# Substitutions in a minibinder against an Sce7725 family protein

An arginine stood out on one helix of the target, an Sce7725 family protein from Enterobacterales. It met the starting 63-residue minibinder through packing, hydrogen bonding and a salt bridge at once.

Target sequence: MYSPYLYGRGSELLALRELAASCTNAELFIPIIEPVLTKTDKLIRCLEILSEKNKRVMLVINPKQHEFSKDIEARRKFVATIKNNLDKCKTLIPTLIVDSSVAIETLNGFLKAFEGSNVALIYNKPSISDVEFSKLTKLKVIEFHITIDGNVTDFQFNEIPKNKLIEVKDNFVKLDKNADYSGQEVFTDKHKKIGKTVLGIGDFTIVGKKLEIGGGKAGAVASHLIYKHPASGDIWIEHFVSNDTDRDIGDVASKFLQMTDKIEKEVRTRATEYGSNKALEKYNEHYKSRTFPGLGKNKEYQIRHHIQHIIDVISGKI

Starting binder: KTREEREEVYRLFLEYLSKIKTPSYRLLFFGALETSEGDTMAELRAIFEAILEEDERERRRRR

This is the structural model for those sequences.
């Protein structure tokens, strides 16, 4: 199983909506959404669409980052806002982040409030006792135990049933500017653990774990596309970057097309490595029509490709 | 909060959770519990009572 870790921002939600309509082997992925924006209209719309397609989603109900940091009223309002969605969307999995701020009483309150439902826990340096942790790992109601970047002790990790464990790691090496990316590099080999030492794996796609709020500068246009390396079976990432990287040279549309030309050249001859999916078709359409869809769409295509490609690798399609 | 205070808050939560008739309102009690660090026991009890009152009003509207 694959669990992309998402923050519920526009391009991520749009990618999920598009995947709900067109994803093959969709049962092999369950996205995790940790909301970071207090405005919930796009999130709610996405959750409704996913529910109509019977798509399971792990939704964090105790968001703590960005607009929710240090804002107790925003956290309380979020819970009230999503209440009806959790009642009517049976494919939503209530999910709690368990870090050092979560006392056992709060965790028990979560389990009690959702008794009769399957839930998920995300561990990020939990401070609960070893005895209490061992009790949690035996509870049938907890369907998934999720670790982020190995932020658990060896004891905690060893207590988690392998058939319920999802290991999430930030595999994307984030650089300061799009212009700094070049060539290709290993992305992950952790998919080889599925069915052996873990139930599933996750990552932060090409967006990355570090939550970046400020807008990047439009110096270069880039697309970061994963592929299966033919020799190793590892997942690699190739960085497709515009020729023009200076923000005073060219325009965003011309830079997008420079990058798209490189994608068309490489992807068309390497379909056994990159696969075939709707996101790659969109890059080909723009290549042929010489159109620019906007940077938000460019990010959406990358997230769609990333999720579908990992599913294709896991299923053996690639 | 101390361990004793957290346990007291949890017992209050359980007391009110047992009174709710509409399952979705359980989430509101959990939301109040999860954000209760700065609340006195009197403030938290008032929040829980307001949730019960809203449950009752909503059930009456849906008759």
């Amino acid at each position: 199983m694959y669990s992309p870790y998402l923050y519920g921002r526009g391009s991520e939600l749009l990618a999920l909506r598009e995947l709900a309509a067109s994803c093959t082997n969709a049962e092999l992925f369950i996205p995790i959404i940790e909301p970071v924006l207090t405005k919930t209209d796009k999130l709610i719309r996405c959750l409704e669409i996913l529910s109509e397609k019977n798509k399971r989603v792990m939704l964090v109900i105790n968001p703590k980052q960005h607009e929710f940091s240090k804002d107790i009223e925003a956290r309380r309002k979020f819970v009230a806002t999503i209440k009806n969605n959790l009642d009517k969307c049976k494919t939503l999995i209530p999910t709690l982040i368990v870090d050092s701020s979560v006392a056992i009483e709060t965790l028990n309150g979560f389990l009690k409030a959702f008794e009769g439902s399957n839930v998920a826990l995300i561990y990020n340096k939990p401070s609960i006792s070893d005895v209490e942790f061992s009790k949690l790992t035996k509870l049938k109601v907890i369907e998934f135990h999720i670790t982020i970047d190995g932020n658990v002790t060896d004891f905690q990790f060893n207590e988690i049933p392998k058939n319920k464990l999802i290991e999430v790691k930030d595999n994307f090496v984030k650089l300061d500017k799009n212009a700094d990316y070049s060539g290709q590099e290993v992305f992950t080999d952790k998919h080889k653990k599925i069915g052996k030492t873990v139930l599933g794996i996750g990552d932060f796609t090409i967006v990355g774990k570090k939550l970046e709020i400020g807008g990047g500068k439009a110096g270069a246009v880039a697309s970061h596309l994963i592929y299966k390396h033919p020799a190793s079976g590892d997942i690699w990432i190739e960085h497709f970057v515009s020729n023009d990287t200076d923000r005073d040279i060219g325009d965003v549309a011309s830079k997008f097309l420079q990058m798209t030309d490189k994608i068309e050249k490489e992807v068309r001859t390497r379909a056994t490595e990159y696969g075939s999916n709707k996101a790659l078709e969109k890059y080909n359409e723009h290549y042929k029509s010489r159109t620019f869809p906007g940077l938000g769409k460019n990010k959406e295509y990358q997230i769609r490709h990333h999720i579908q490609h990992i599913i294709d690798v896991i299923s053996g399609k690639i | 909060k101390t361990r004793e205070e957290r346990e007291e808050v949890y017992r209050l939560f359980l007391e009110y959770l047992s009174k709710i008739k509409t399952p979705s309102y359980r989430l509101l009690f959990f939301g109040a519990l999860e954000t209760s660090e700065g609340d006195t026991m009197a403030e938290l009890r008032a929040i829980f009572e307001a949730i019960l009152e809203e449950d009752e009003r909503e059930r009456r509207r849906r008759r």

All structures and outcomes here were computed from predicted interfaces, and none was measured.

That arginine, target Arg76, engaged binder Thr35 and Asp39. The binder's second helix laid Leu27, Leu28 and Phe30 on a largely hydrophobic surface, while its first ran past target Glu105 and Lys112. Each variant was compared with the template, meaning the best design so far.

## p.Arg26Leu + p.Asp39Gln

The prediction for p.Arg26Leu + p.Asp39Gln was a large loss in affinity. On the binder's second helix, Leu26 still rested against target Ala113, but loop residue Gln39 only grazed target Arg76, where aspartate had formed a salt bridge. Losing that charge pair plausibly hurt, though either substitution could have contributed.

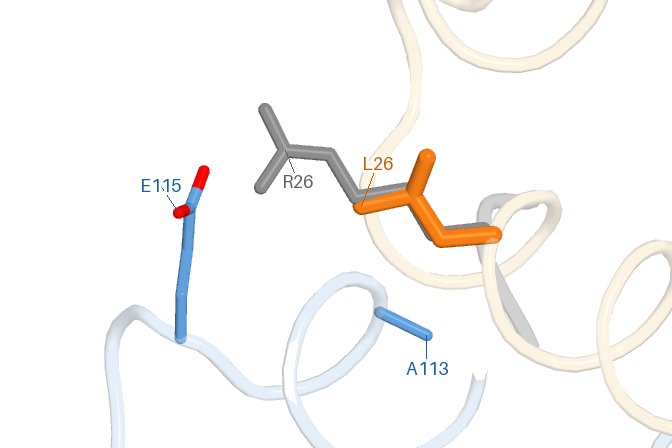
Binder p.Arg26Leu, with the old side chain gray, the new one orange, and target Ala113 and Glu115 blue. Here and below, any dashes link polar atoms that lie close in one sampled model; only those that persist from model to model count as bonds in the text.

## p.Arg26Ala + p.Phe30Leu

Variant p.Arg26Ala + p.Phe30Leu led to a steep drop in predicted affinity. Binder Ala26 kept touching target Ala113. Binder Phe30 had spanned target Ile61, Leu96, Thr106, Gly109 and Phe110, whereas leucine reached only Gly109 and Phe110. The smaller side chain probably underfilled this patch, although its effect was not isolated.

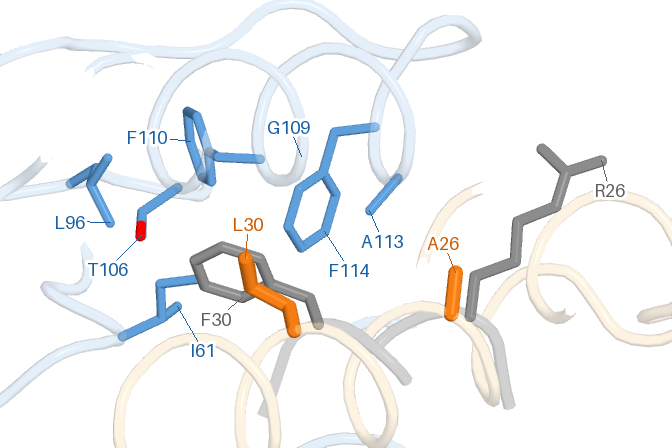
Binder p.Arg26Ala + p.Phe30Leu beside target Ile61, Leu96, Phe110 and Ala113.

## p.Arg6Ser + p.Glu34Gln

Against the target, p.Arg6Ser + p.Glu34Gln was predicted to perform worse than the template. On the binder's first helix, Ser6 still touched target Glu105 but lacked arginine's salt bridge to it and contact with target Ala103. On the second, Gln34 traded packing against target Thr106 for a hydrogen bond to the target's Ile61 backbone, which apparently did not repay the losses.

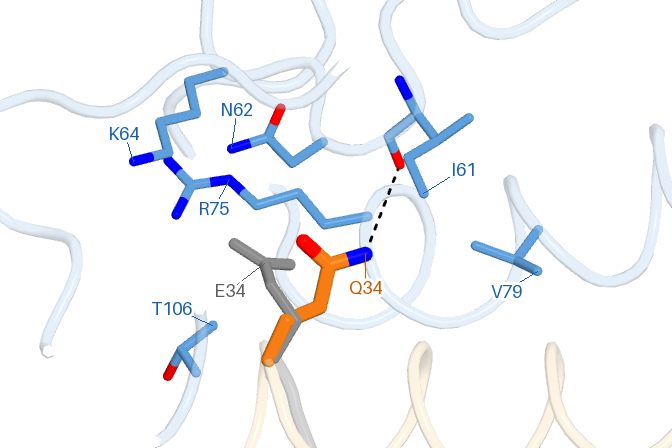
Binder p.Glu34Gln near target Ile61, Asn62 and Thr106.

## p.Phe30Leu + p.Thr35Ser

The p.Phe30Leu + p.Thr35Ser variant was expected to associate far less readily than the template. It could not be placed reliably on the target, so its contacts were unknown. Binder Thr35 had packed against target Ile72 and Arg76, and serine lacks its methyl group. Still, p.Phe30Leu had now appeared in both this and an earlier large loss, suggesting that the ring mattered.

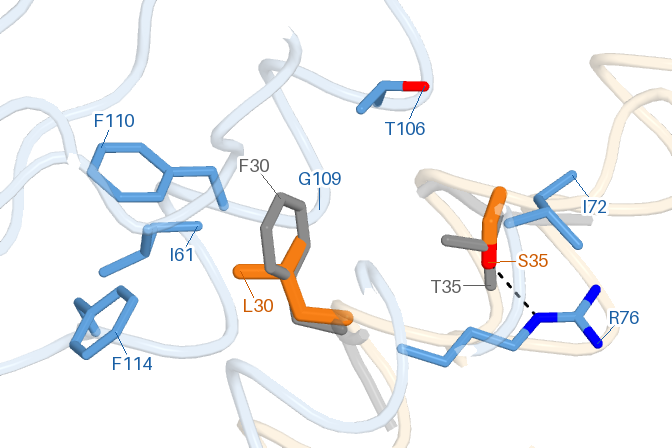
Binder p.Phe30Leu + p.Thr35Ser with target Ile61, Ile72, Arg76 and Phe110.

## p.Ser24Gly + p.Asp39Glu

The modelled grip of p.Ser24Gly + p.Asp39Glu was tighter than before, and it became the template. Near the start of the binder's second helix, Ser24 had leaned on target Lys83 and Asp87; glycine instead hydrogen-bonded to Asp87 through its backbone. Binder Glu39 preserved the salt bridge to target Arg76.

Nearby, binder Pro23 gained contact with target Leu86, and binder Arg26 bonded to the target's Ala113 backbone. The helix may have seated better, but neither substitution could be credited alone.

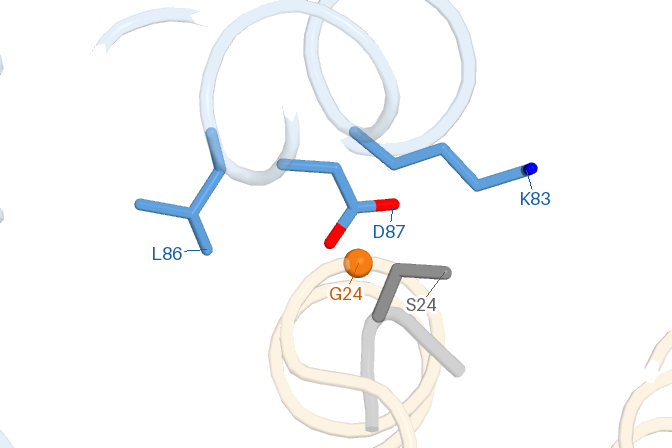
Binder p.Ser24Gly beside target Lys83, Leu86 and Asp87.

## p.Arg26Gln + p.Glu34Ala

For p.Arg26Gln + p.Glu34Ala, the prediction read as a loss in affinity. In this template, binder Arg26 hydrogen-bonded to the backbone of target Lys112 and Ala113 and paired with target Glu115. Neutral glutamine kept only the Ala113 interactions. Binder Ala34 lost target Asn62 and scarcely reached Thr106, and the bond from binder Gly24 to target Asp87 disappeared. Both shortened side chains may have contributed.

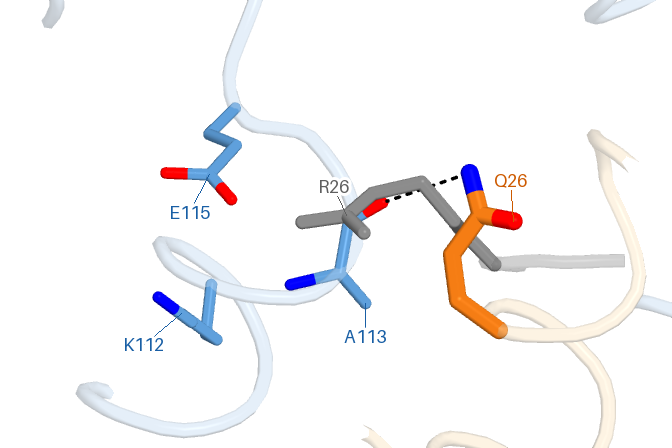
Binder p.Arg26Gln beside target Lys112, Ala113 and Glu115.

## p.Phe13Met + p.Arg26Gln

Variant p.Phe13Met + p.Arg26Gln brought a large fall in computed affinity. No trustworthy arrangement of the complex emerged, so contacts could not explain it. Binder Phe13, on the first helix, had lain against target Gly109. A flat ring may cover a glycine better than flexible methionine does, and losing binder Arg26 possibly compounded the change.

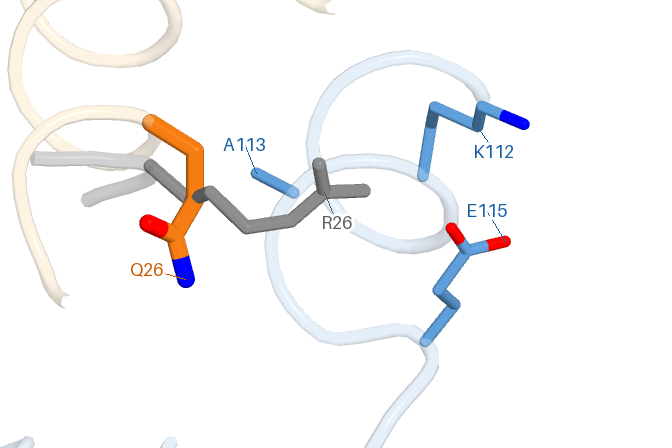
Binder p.Arg26Gln with target Lys112, Ala113 and Glu115.

## p.Pro23Leu + p.Leu44Thr

The p.Pro23Leu + p.Leu44Thr form was predicted to outperform the template, and replaced it. Binder Leu23 kept proline's packing against target Leu86 and added a backbone hydrogen bond to target Asp87. Proline has no amide hydrogen to donate, so replacing it plausibly let the start of the helix engage that carboxylate.

Position 44, on the binder's third helix, made no lasting target contact before or after, though an indirect contribution remained possible.

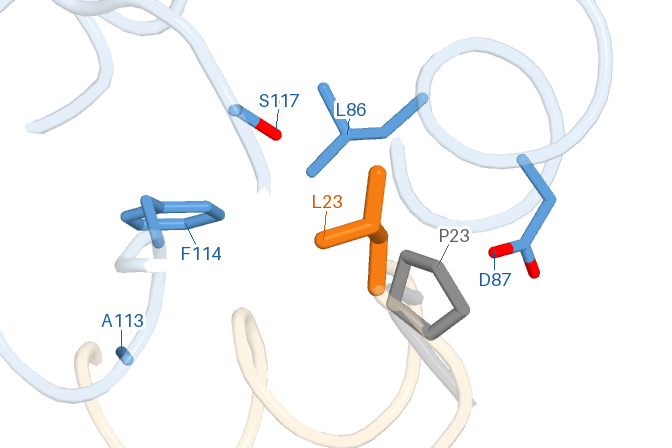
Binder p.Pro23Leu near target Leu86, Asp87 and Phe114.

## p.Lys1Met + p.Val9Ala

In the predictions, p.Lys1Met + p.Val9Ala associated less readily than the template. Neither the binder's terminal residue nor position 9 on its first helix steadily touched the target in either form, so the contacts left this result unexplained.

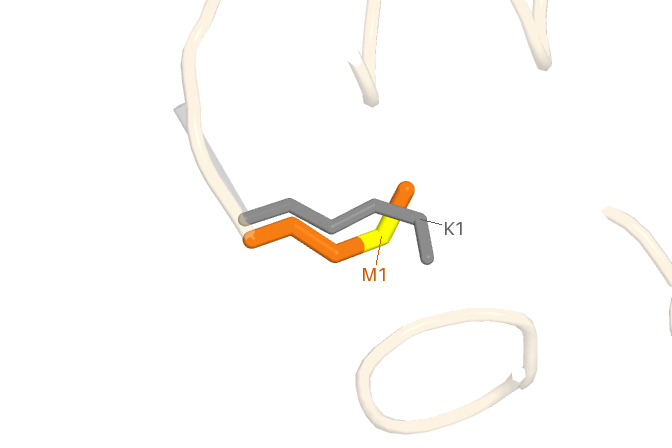
Binder p.Lys1Met, with no target residue close enough to draw.

## p.Glu4Ala + p.Glu58Asp

The predicted grip of p.Glu4Ala + p.Glu58Asp was about as tight as before, and the template stayed. Binder position 4 had no persistent target contact either way. On the third helix, the shorter Asp58 gave up glutamate's salt bridge to target Lys83, suggesting that this charge pair contributed little.

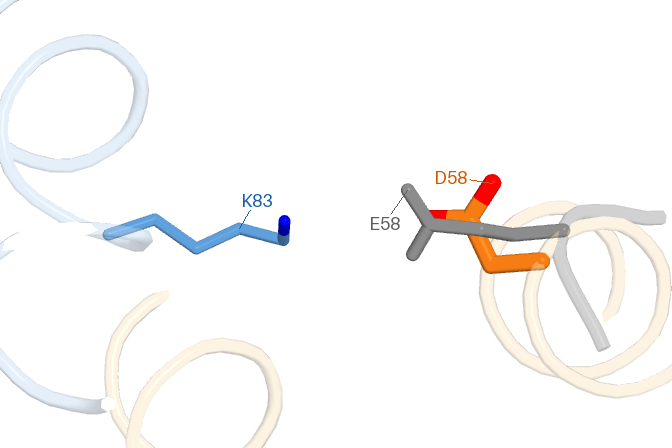
Binder p.Glu58Asp beside target Lys83.

## p.Gly24Ser + p.Glu34Asp

The prediction for p.Gly24Ser + p.Glu34Asp was no real difference in affinity, so neither substitution was kept. Binder Ser24 retained the backbone bond to target Asp87, added a side-chain bond to it, and touched target Lys83. Binder Asp34 lost target Asn62, while binder Tyr25 and Glu58 lost target Lys83. Gains and losses may have cancelled, and glycine seemed dispensable in this template.

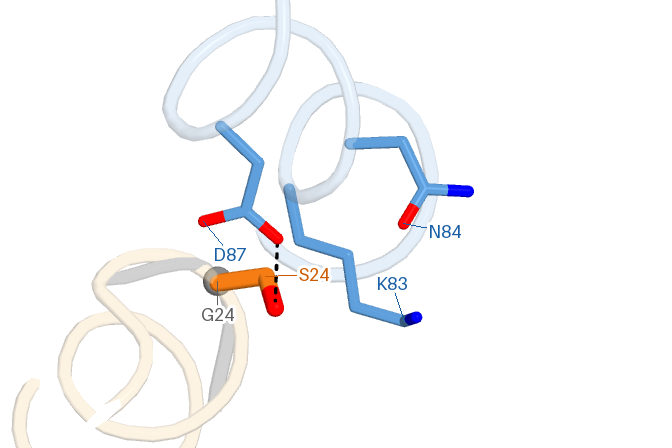
Binder p.Gly24Ser near target Lys83, Asn84 and Asp87.

## p.Glu34Asp + p.Ile47Arg

Variant p.Glu34Asp + p.Ile47Arg lowered predicted affinity. Binder Asp34 exchanged packing against target Asn62 and Thr106 for a backbone hydrogen bond to target Arg76. On the binder's third helix, Ile47 had only brushed Arg76, and arginine now put a positive charge beside it. Repulsion was the likelier cause, since p.Glu34Asp had been tolerated in another pairing.

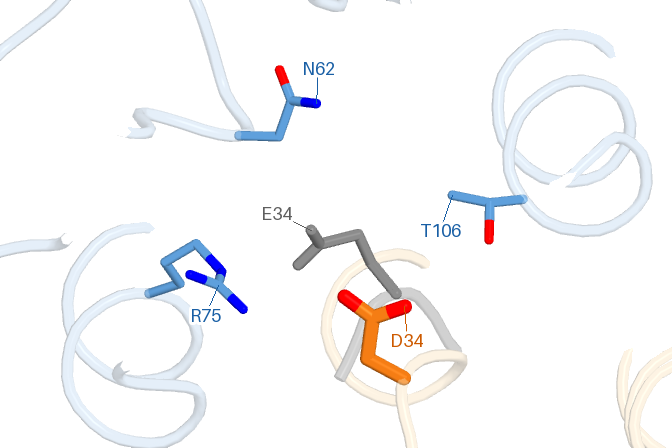
Binder p.Glu34Asp near target Asn62, Arg75 and Thr106.

## p.Leu23Lys + p.Ala32Val

Against the target, p.Leu23Lys + p.Ala32Val was modelled on a par with the template, which was retained. Binder Lys23 preserved the packing against target Leu86 and the backbone bond to Asp87, adding a hydrogen bond to target Ser117. Binder position 32 only skimmed target Arg76 in either form. This fitted the idea that position 23 needed a backbone amide more than a particular side chain.

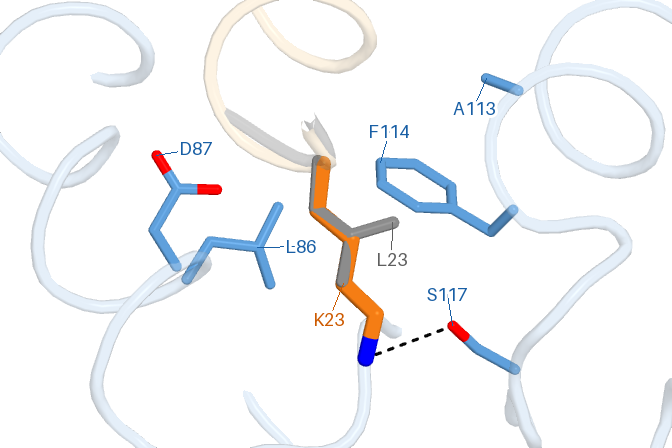
Binder p.Leu23Lys beside target Leu86, Asp87 and Ser117.

## p.Tyr10Arg + p.Leu27Trp

The p.Tyr10Arg + p.Leu27Trp variant was predicted to associate much less readily than the template. Binder Tyr10 had covered target Glu105, Asn108 and Gly109; arginine held no stable contact, and binder Arg6 also lost target Ala103 and Glu105. Binder Trp27 reached target Leu59 and Pro94 but gave up Val79 and Ile82. Its bulk may have shifted the binder, or losing tyrosine may have released the first helix.

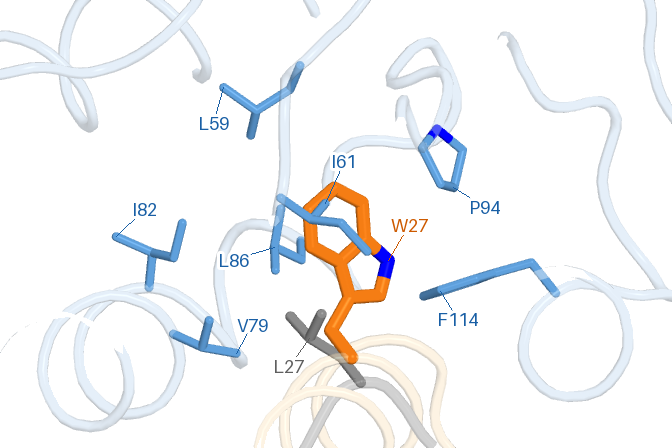
Binder p.Leu27Trp among target Leu59, Val79, Ile82, Leu86 and Pro94.

## The final design

The best design carried p.Pro23Leu + p.Ser24Gly + p.Asp39Glu + p.Leu44Thr. It was predicted to bind far better than the starting design, with a confidently modelled interface.

Final binder: KTREEREEVYRLFLEYLSKIKTLGYRLLFFGALETSEGETMAETRAIFEAILEEDERERRRRR

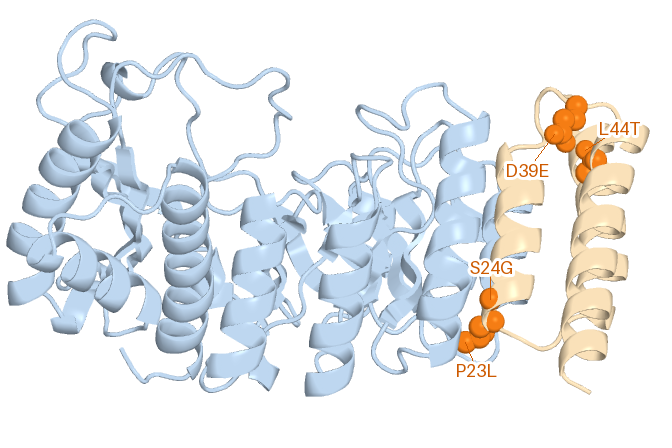
The final complex, with the target pale blue, the binder pale orange, and side chains that differ from the start as orange spheres.

## What the predictions favored

Because substitutions came in pairs, preferences at single positions remained inferences. The predictions favored a hydrophobic center on the binder's second helix: an aromatic ring at 30 against target Ile61, Leu96 and Phe110, and a leucine-sized residue at 27 against target Val79, Ile82 and Leu86. On the binder's first helix, they favored keeping Arg6 for target Glu105, and aromatic Tyr10 and Phe13 over target Gly109.

Around that center, they favored backbone amides at binder 23 and 24 for target Asp87, arginine at 26 for target Glu115 and the neighboring backbone, and probably an acidic residue at 34. Target Arg76 was best met by binder Thr35 and a carboxylate at 39. The changes to avoid in the binder were proline at 23, a neutral residue at 26, extra bulk at 27, a smaller side chain at 30, and positive charge beside target Arg76.